Client: Which surface does this minibinder cover on its target, the Hit-like protein involved in cell-cycle regulation?

Target: MINDEVSTMDNCIFCKIVAGQIPSAKVYEDHETFAFLDIAPANKGHCLVVPKKHMATVEEAAPEALAAMMRAAKKVARAISSAQGNTAYNIVVNNGREAGQIVFHLHLHVIPRYADDELVIDWERAKRRAKYASGEIEQVRLAIGKFL

Starting binder: QEEEEEEEEEREEIEEFLANAQYLWRLFIWLYSKVRDNEEGREELENLLEEAKEAFYELIELYRNGGDAEEAKEKLEALFELMAKFYEIYREQQ

Folding the sequences together gives this model.
Amino acid sequence: MINDEVSTMDNCIFCKIVAGQIPSAKVYEDHETFAFLDIAPANKGHCLVVPKKHMATVEEAAPEALAAMMRAAKKVARAISSAQGNTAYNIVVNNGREAGQIVFHLHLHVIPRYADDELVIDWERAKRRAKYASGEIEQVRLAIGKFL
Amino acid sequence: QEEEEEEEEEREEIEEFLANAQYLWRLFIWLYSKVRDNEEGREELENLLEEAKEAFYELIELYRNGGDAEEAKEKLEALFELMAKFYEIYREQQ
């Protein structure tokens, strides 16, 4: 028995939702994934897609789990659009504390988008953009490539 | 320098407990909003909701004041126990 995993799962609201111990606005489930509405949504229809197994971040997930989550997100996004009438959506993963992750059970956000909804997720409207110095983009490209 | 790193790690731990508690508190409110005015178990649900509010606010204070992560964990565990009782009563009434 792995005591550390049990202790971590006991403190995870999403694990309890997946287990049915705590209620949710469930919209989709298969053998690997669970999807439910965010009850404090960015836009109406905002859905969370989570793996049933506890995985804190993308790094902890096997490629197959990530693929299953994206397949579920695709199905859910279509269902949301049919019901809500949106023509666009974001699929977002906040991975890590600095990226805004606050519940450490891996989850994809499926956020329906509407004309003039004023939701600011895209960097085109961000107040700050980073700039590369002359030659810097190539240096960054090479540095990243060393680890792939 | 090591003391600052330990305080930051403990604060991050409390923040994670608070994130779970915040979602749980929103769930309490959501479920309670569906309880009818003349529901037989309403008073018991209201009492549980008040206990949950107190535990939740205590966890917020632990985060803000740099409190003990083990105490914050205990508040989150109490909130889960309160939700289990709340949901059991809620479910039986629906």
């Amino acid at each position: 028995m792995i005591n550390d995993e049990v202790s971590t799962m006991d403190n995870c609201i999403f694990c309890k939702i997946v287990a049915g111990q705590i209620p949710s606005a469930k919209v989709y489930e298969d053998h690997e994934t669970f999807a439910f509405l965010d009850i404090a949504p960015a836009n109406k229809g905002h859905c969370l897609v989570v793996p049933k197994k506890h995985m804190a971040t993308v790094e902890e997930a096997a490629p197959e789990a990530l693929a299953a989550m994206m397949r579920a997100a695709k199905k859910v996004a279509r269902a949301i659009s049919s019901a809500q009438g949106n023509t666009a959506y974001n699929i977002v993963v906040n991975n890590g504390r600095e990226a805004g992750q606050i519940v450490f059970h891996l989850h994809l956000h499926v956020i329906p988008r509407y004309a003039d909804d004023e939701l600011v997720i895209d960097w085109e409207r961000a107040k700050r953009r980073a700039k590369y110095a002359s030659g810097e983009i190539e240096q960054v490209r090479l540095a990243i490539g060393k680890f792939l | 320098q090591e003391e600052e790193e330990e305080e930051e790690e403990e604060r991050e731990e409390i923040e994670e407990f608070l994130a779970n508690a915040q979602y749980l508190w929103r769930l309490f409110i959501w479920l309670y909003s569906k309880v009818r005015d003349n529901e037989e178990g309403r008073e018991e649900l209201e009492n549980l909701l008040e206990e949950a509010k107190e535990a939740f606010y205590e966890l917020i204070e632990l985060y803000r004041n740099g409190g003990d992560a083990e105490e914050a964990k205990e508040k989150l565990e109490a909130l889960f126990e309160l939700m289990a009782k709340f949901y059991e009563i809620y479910r039986e009434q629906q």

Consultant: Binder helices 1 and 3 cover a hydrophobic patch including target Ile13, Phe14, Ile17, Ile22, Pro23 and Ile39, and extend to target Asn11, Arg97, Ile102 and Phe104. The complexes are modelled and the outcomes predicted from them, so nothing here is measured.

Client: With the starting binder as the reference, what about aspartate in place of Asn20, glutamate in place of Tyr23 and phenylalanine in place of Leu76?

Consultant: Asn20 hydrogen-bonds to the target backbone at Asn11 and Ile13, Tyr23 covers target Ile13, Phe14 and Ile17, and Leu76 meets target Asn11. The mutant ranks far worse. It cannot be placed reliably, perhaps because two carboxylates are costly to bury against hydrophobic residues.

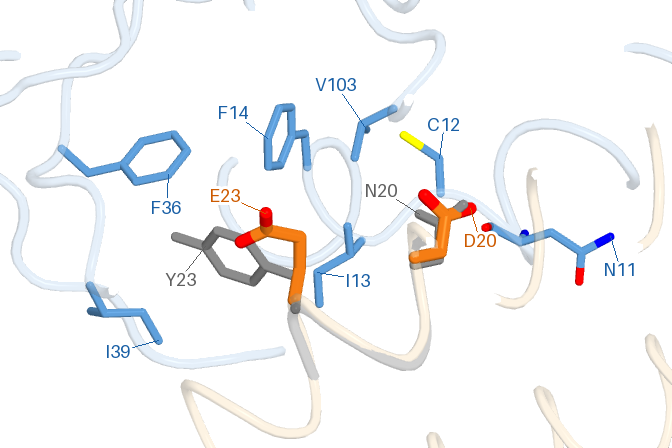
Glu23 and Asp20 laid onto the earlier pose near target Ile13 and Phe14, with old side chains gray, new ones orange and target residues blue. Dashes in these pictures mark polar contacts in a single prediction; the text counts only contacts that most of the models share.

Client: And aspartate in place of Glu15, glutamine in place of Glu16 and alanine in place of Arg26?

Consultant: Glu15 pairs with target Arg97, Glu16 meets target Phe104, and Arg26 lies against target Ile39 and Ala40. Predicted affinity falls. Asp15 and Gln16 keep those partners, but Ala26 misses Ala40 and binder Glu12 loses its Arg97 salt bridge. Either loss could matter.

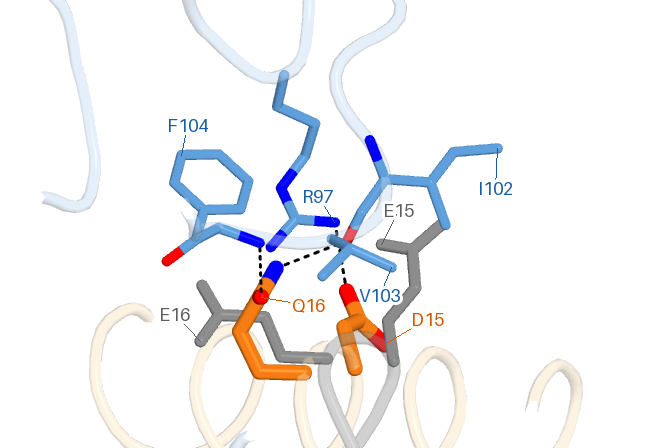
Gln16 and Asp15 with target Arg97 and Phe104.

Client: What about tryptophan in place of Phe17, glycine in place of Arg26 and glutamine in place of Glu77?

Consultant: Phe17 rests on target Asn11, which Glu77 grazes, and Arg26 covers target Ile39 and Ala40. This set is predicted to destabilize the complex greatly. Trp17 still meets Asn11 and Gln77 hydrogen-bonds to it, but binder Asn20 loses its bond there. Glycine gives up most of the arginine's packing and may loosen the helix.

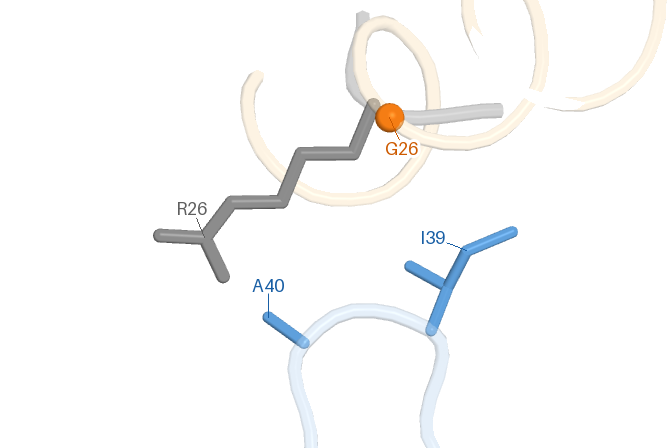
Gly26 with target Ile39 and Ala40.

Client: How about glutamine in place of Glu15, glycine in place of Ala19 and tyrosine in place of Phe80?

Consultant: Glu15 pairs with target Arg97, Ala19 meets target Ile102, and Phe80 contacts target Asn11, Ile13, Lys16 and Ile22. Predicted affinity rises, and this becomes the reference. Gln15 hydrogen-bonds to Arg97, Gly19 makes little contact, and Tyr80 bonds to the backbone of Asn11 and Ile13. The new bonds may help, but no mutation can be credited alone.

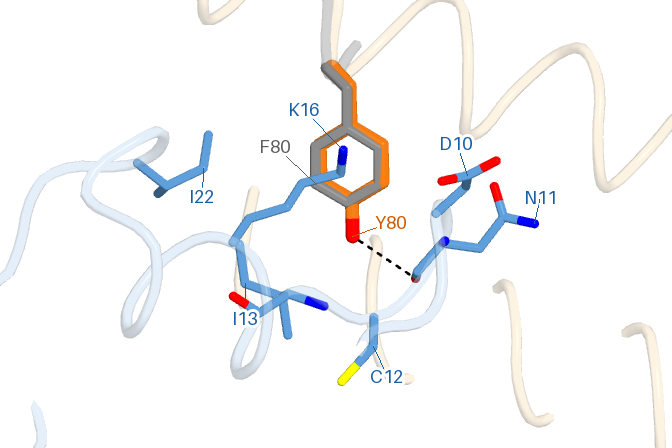
Tyr80 with target Asn11, Ile13 and Lys16.

Client: Suppose we put leucine in place of Arg26, arginine in place of Glu77 and histidine in place of Tyr80?

Consultant: Arg26 covers target Ile39 and Ala40, Glu77 skims target Asn11, and Tyr80 bonds to the target backbone. The ranking is much worse. Leu26 keeps only Ile39, Arg77 adds nothing, and His80 packs without the backbone bonds. Losses on both helices probably add up.

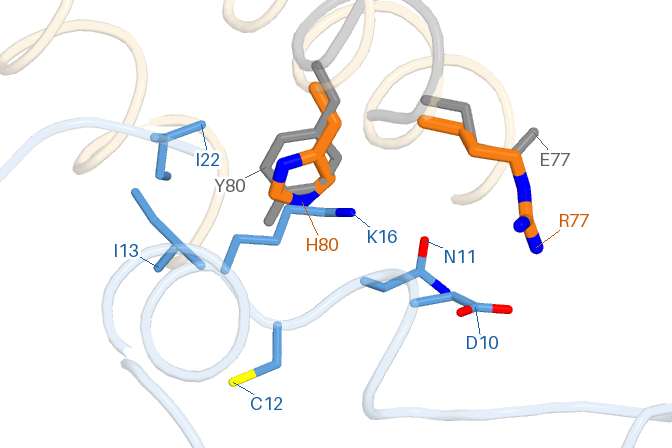
His80 and Arg77 with target Asn11, Ile13 and Lys16.

Client: And leucine in place of Phe17, histidine in place of Gln22 and leucine in place of Lys73?

Consultant: Phe17 rests on target Asn11, Lys73 brushes it, and Gln22 grazes target Ile102. Predicted affinity holds level, so the reference stays. Both leucines make similar contacts and His22 has no steady partner, suggesting tolerant positions.

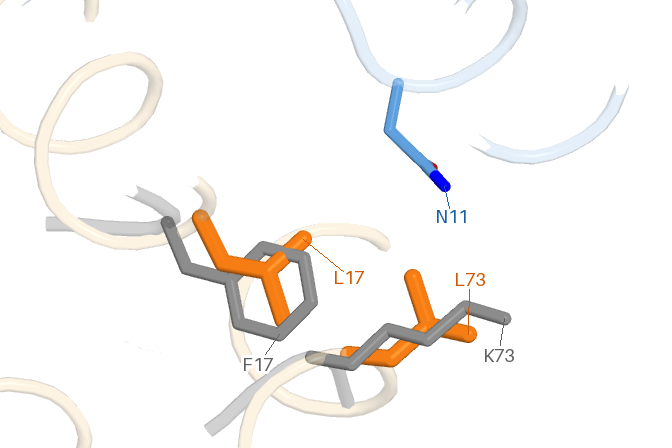
Leu17 and Leu73 with target Asn11.

Client: What about serine in place of Tyr23, tyrosine in place of Leu27 and phenylalanine in place of Tyr80?

Consultant: Tyr23 covers target Ile13, Phe14, Ile17 and Ile39, Leu27 meets target Pro23 and Ile39, and Tyr80 bonds to the target backbone. This mutant ranks about the same and is set aside. Ser23 keeps only Ile13, but Tyr27 spreads over target Ile13, Ile17, Ile22 and Ile39, plausibly replacing the lost ring. Phe80 packs without hydrogen bonds.

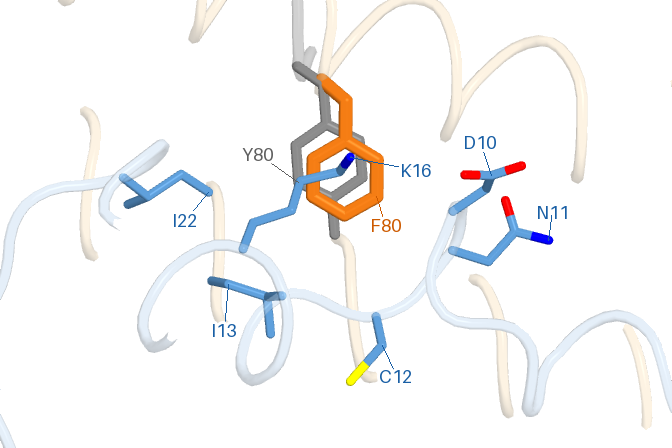
Phe80 with target Asn11, Ile13 and Ile22.

Client: And alanine in place of Tyr23, valine in place of Leu24 and glutamine in place of Leu27?

Consultant: Tyr23 and Leu27 cover the hydrophobic patch, while Leu24 skims target Ile13 and Ile22. The mutations are predicted to destabilize the complex. Ala23 and Val24 meet Ile13, and Gln27 meets Ile22. Apparently nothing makes up for the ring this time.

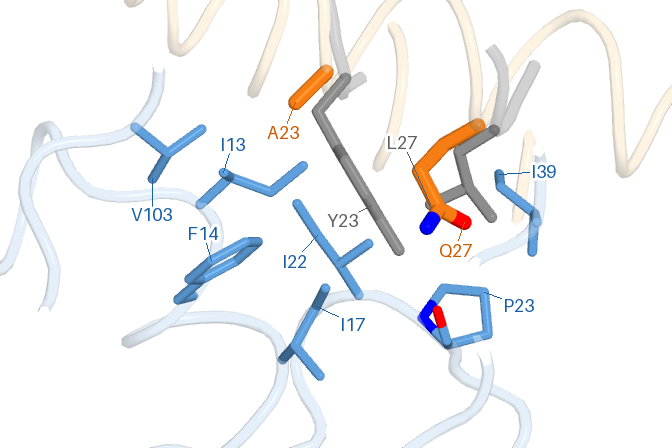
Ala23 and Gln27 with target Ile13, Phe14 and Ile22.

Client: How about aspartate in place of Glu12, histidine in place of Glu77 and methionine in place of Tyr87?

Consultant: Glu12 contacts target Arg97, Glu77 grazes target Asn11, and Tyr87 rests on target Pro23. The ranking hardly moves, leaving the reference unchanged. Asp12 and Met87 keep those partners, while His77 meets target Asp10 and hydrogen-bonds to Asn11. Why the added contacts bring no gain is unclear.

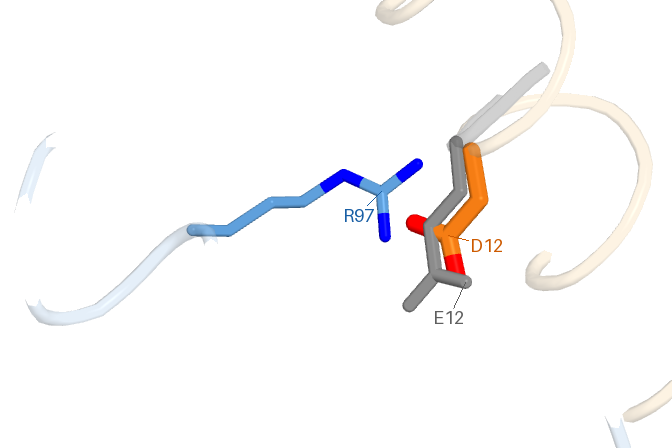
Asp12 with target Arg97.

Client: What of glutamate in place of Gln15, phenylalanine in place of Tyr23 and tyrosine in place of Trp30?

Consultant: Gln15 hydrogen-bonds to target Arg97, Tyr23 covers the patch, and Trp30 meets target Ile39. Predicted affinity is essentially unchanged, and the reference stands. Glu15 forms a salt bridge with Arg97, Phe23 covers target Ile13, Phe14 and Ile17, and Tyr30 keeps Ile39. The hydroxyl of Tyr23 seems dispensable.

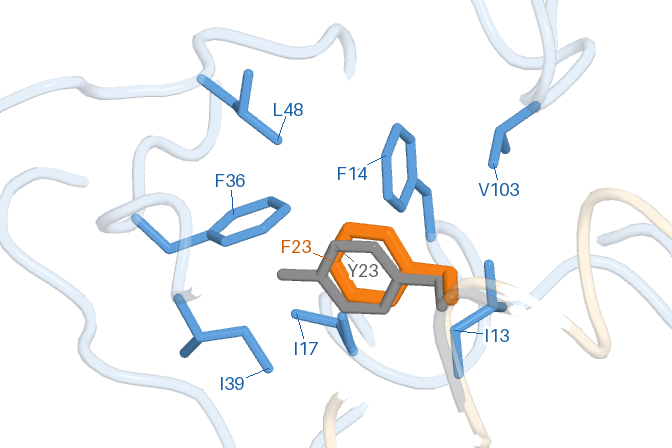
Phe23 with target Ile13, Phe14 and Ile17.

Client: And aspartate in place of Glu12, arginine in place of Tyr23 and histidine in place of Leu31?

Consultant: Glu12 contacts target Arg97, Tyr23 the patch, and Leu31 target Pro23. Predicted affinity falls sharply, and no dependable binding arrangement emerges. Since Asp12 is tolerated in another mutant, the likelier culprit is charge at position 23, polarity at 31, or both.

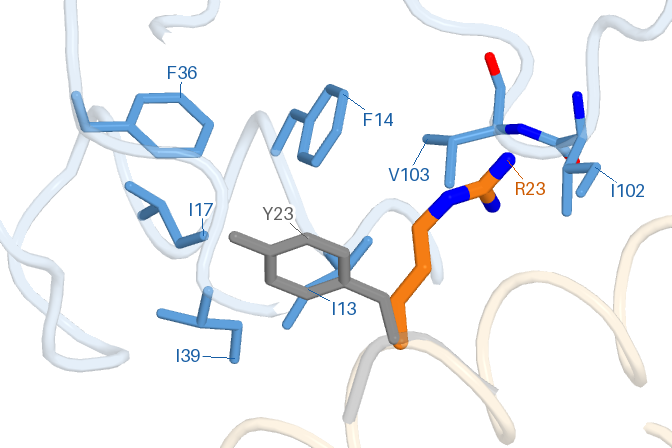
Arg23 laid onto the earlier pose near target Ile13, Phe14 and Ile39.

Client: What about isoleucine in place of Leu27 and glutamine in place of both Lys73 and Glu77?

Consultant: Leu27 meets target Pro23 and Ile39, while the other two only brush target Asn11. This combination is predicted to stabilize the complex and becomes the reference. Ile27 nestles against target Ile13, Ile22 and Ile39. Both glutamines hydrogen-bond to Asn11, and Gln77 also to the backbone of target Asp10. Hydrophobic fit and amide pairing may both contribute.

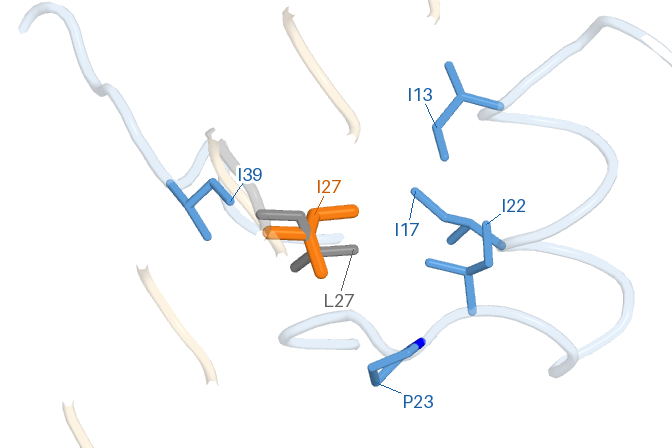
Ile27 with target Ile13, Ile22 and Ile39.

Client: Suppose we put phenylalanine in place of Gln15, histidine in place of Arg26 and asparagine in place of Ile27?

Consultant: Gln15 bonds to target Arg97, Arg26 covers target Ile39 and Ala40, and Ile27 sits among the target isoleucines. The mutant ranks worse. Phe15 lies against target Arg97 and Phe104, His26 keeps both partners, and Asn27 bonds to the backbone of target Pro23 but leaves Ile13 and Ile22. That lost packing may be responsible, as may the loss of binder Glu16's salt bridge to Arg97.

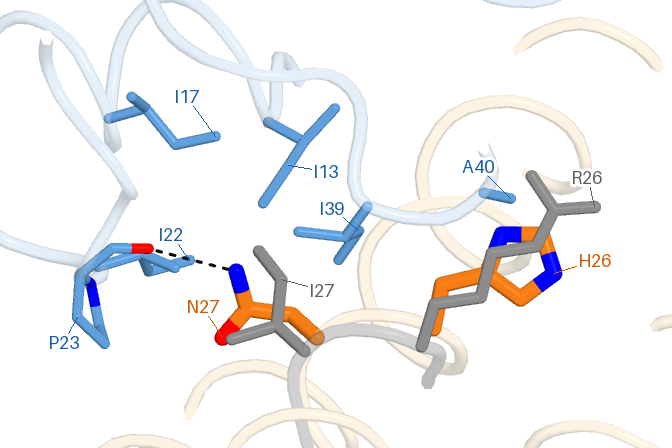
Asn27 and His26 with target Pro23, Ile39 and Ala40.

Client: And asparagine in place of Glu16, phenylalanine in place of Tyr80 and arginine in place of Lys85?

Consultant: Glu16 pairs with target Arg97 and meets target Phe104, Tyr80 bonds to the target backbone, and Lys85 has no steady partner. Predicted stability is about equal, so the reference remains. Asn16 hydrogen-bonds to Arg97, Arg85 stays unengaged, and Phe80 retains the packing, suggesting that the ring matters more than its hydroxyl.

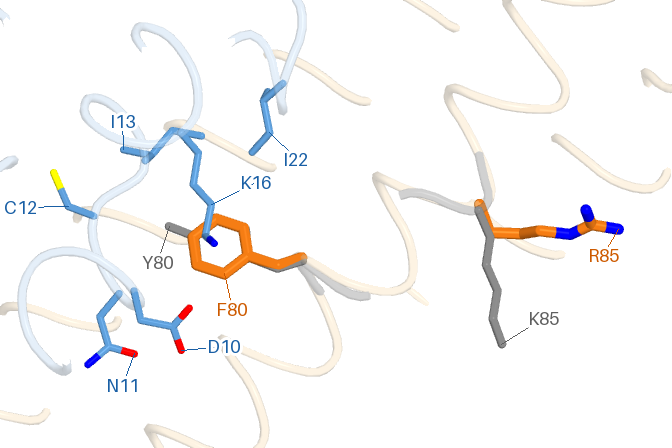
Phe80 and Arg85, with target Asn11, Ile13 and Lys16.

Client: How about proline in place of Glu12, lysine in place of Tyr80 and histidine in place of Tyr87?

Consultant: Glu12 pairs with target Arg97, Tyr80 contacts target Asn11, Ile13, Lys16 and Ile22, and Tyr87 meets target Pro23. There is a large fall in predicted affinity. Pro12 loses contact and His87 keeps Pro23. Lys80 bonds to the backbone of target Asp10 but packs only against Ile13, and binder Gln73 and Gln77 lose their hydrogen bonds. Removing the ring may unseat this part of helix 3.

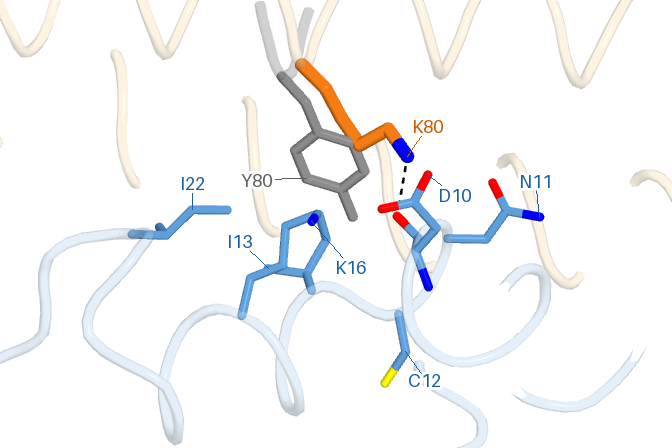
Lys80 with target Asp10, Asn11 and Ile13.

Client: Which design is best overall?

Consultant: The one carrying Gln15, Gly19, Ile27, Gln73, Gln77 and Tyr80. It ranks far better than the start, with a confidently predicted interface.

Final binder: QEEEEEEEEEREEIQEFLGNAQYLWRIFIWLYSKVRDNEEGREELENLLEEAKEAFYELIELYRNGGDAEEAQEKLQALYELMAKFYEIYREQQ

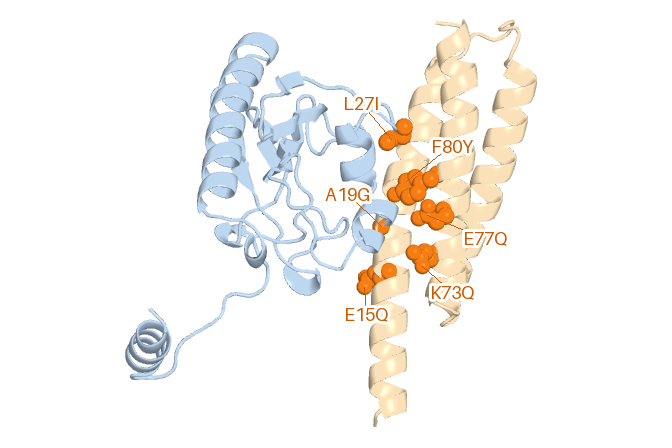
The final complex, with target pale blue, binder pale orange and side chains that differ from the start as orange spheres.

Client: What does this target want from a binder?

Consultant: The mutations come in groups, so single-position lessons are inferences. The predictions favor hydrophobic cover over the patch around target Ile13, Ile22 and Ile39. That means an aromatic ring at binder position 23 with isoleucine at 27, though a ring at 27 may compensate for a small residue at 23, and tyrosine or phenylalanine at 80. Binder Trp30, Leu31 and Tyr87 extend the cover to target Pro23.

Around that core, they favor amides at binder positions 20, 73 and 77 facing target Asn11 and the nearby backbone, and acids or amides at 12, 15 and 16 facing target Arg97. They also favor keeping binder Arg26, since every mutant replacing it ranks worse. They disfavor charge at 23, polar amides at 27, and histidine or lysine at 80.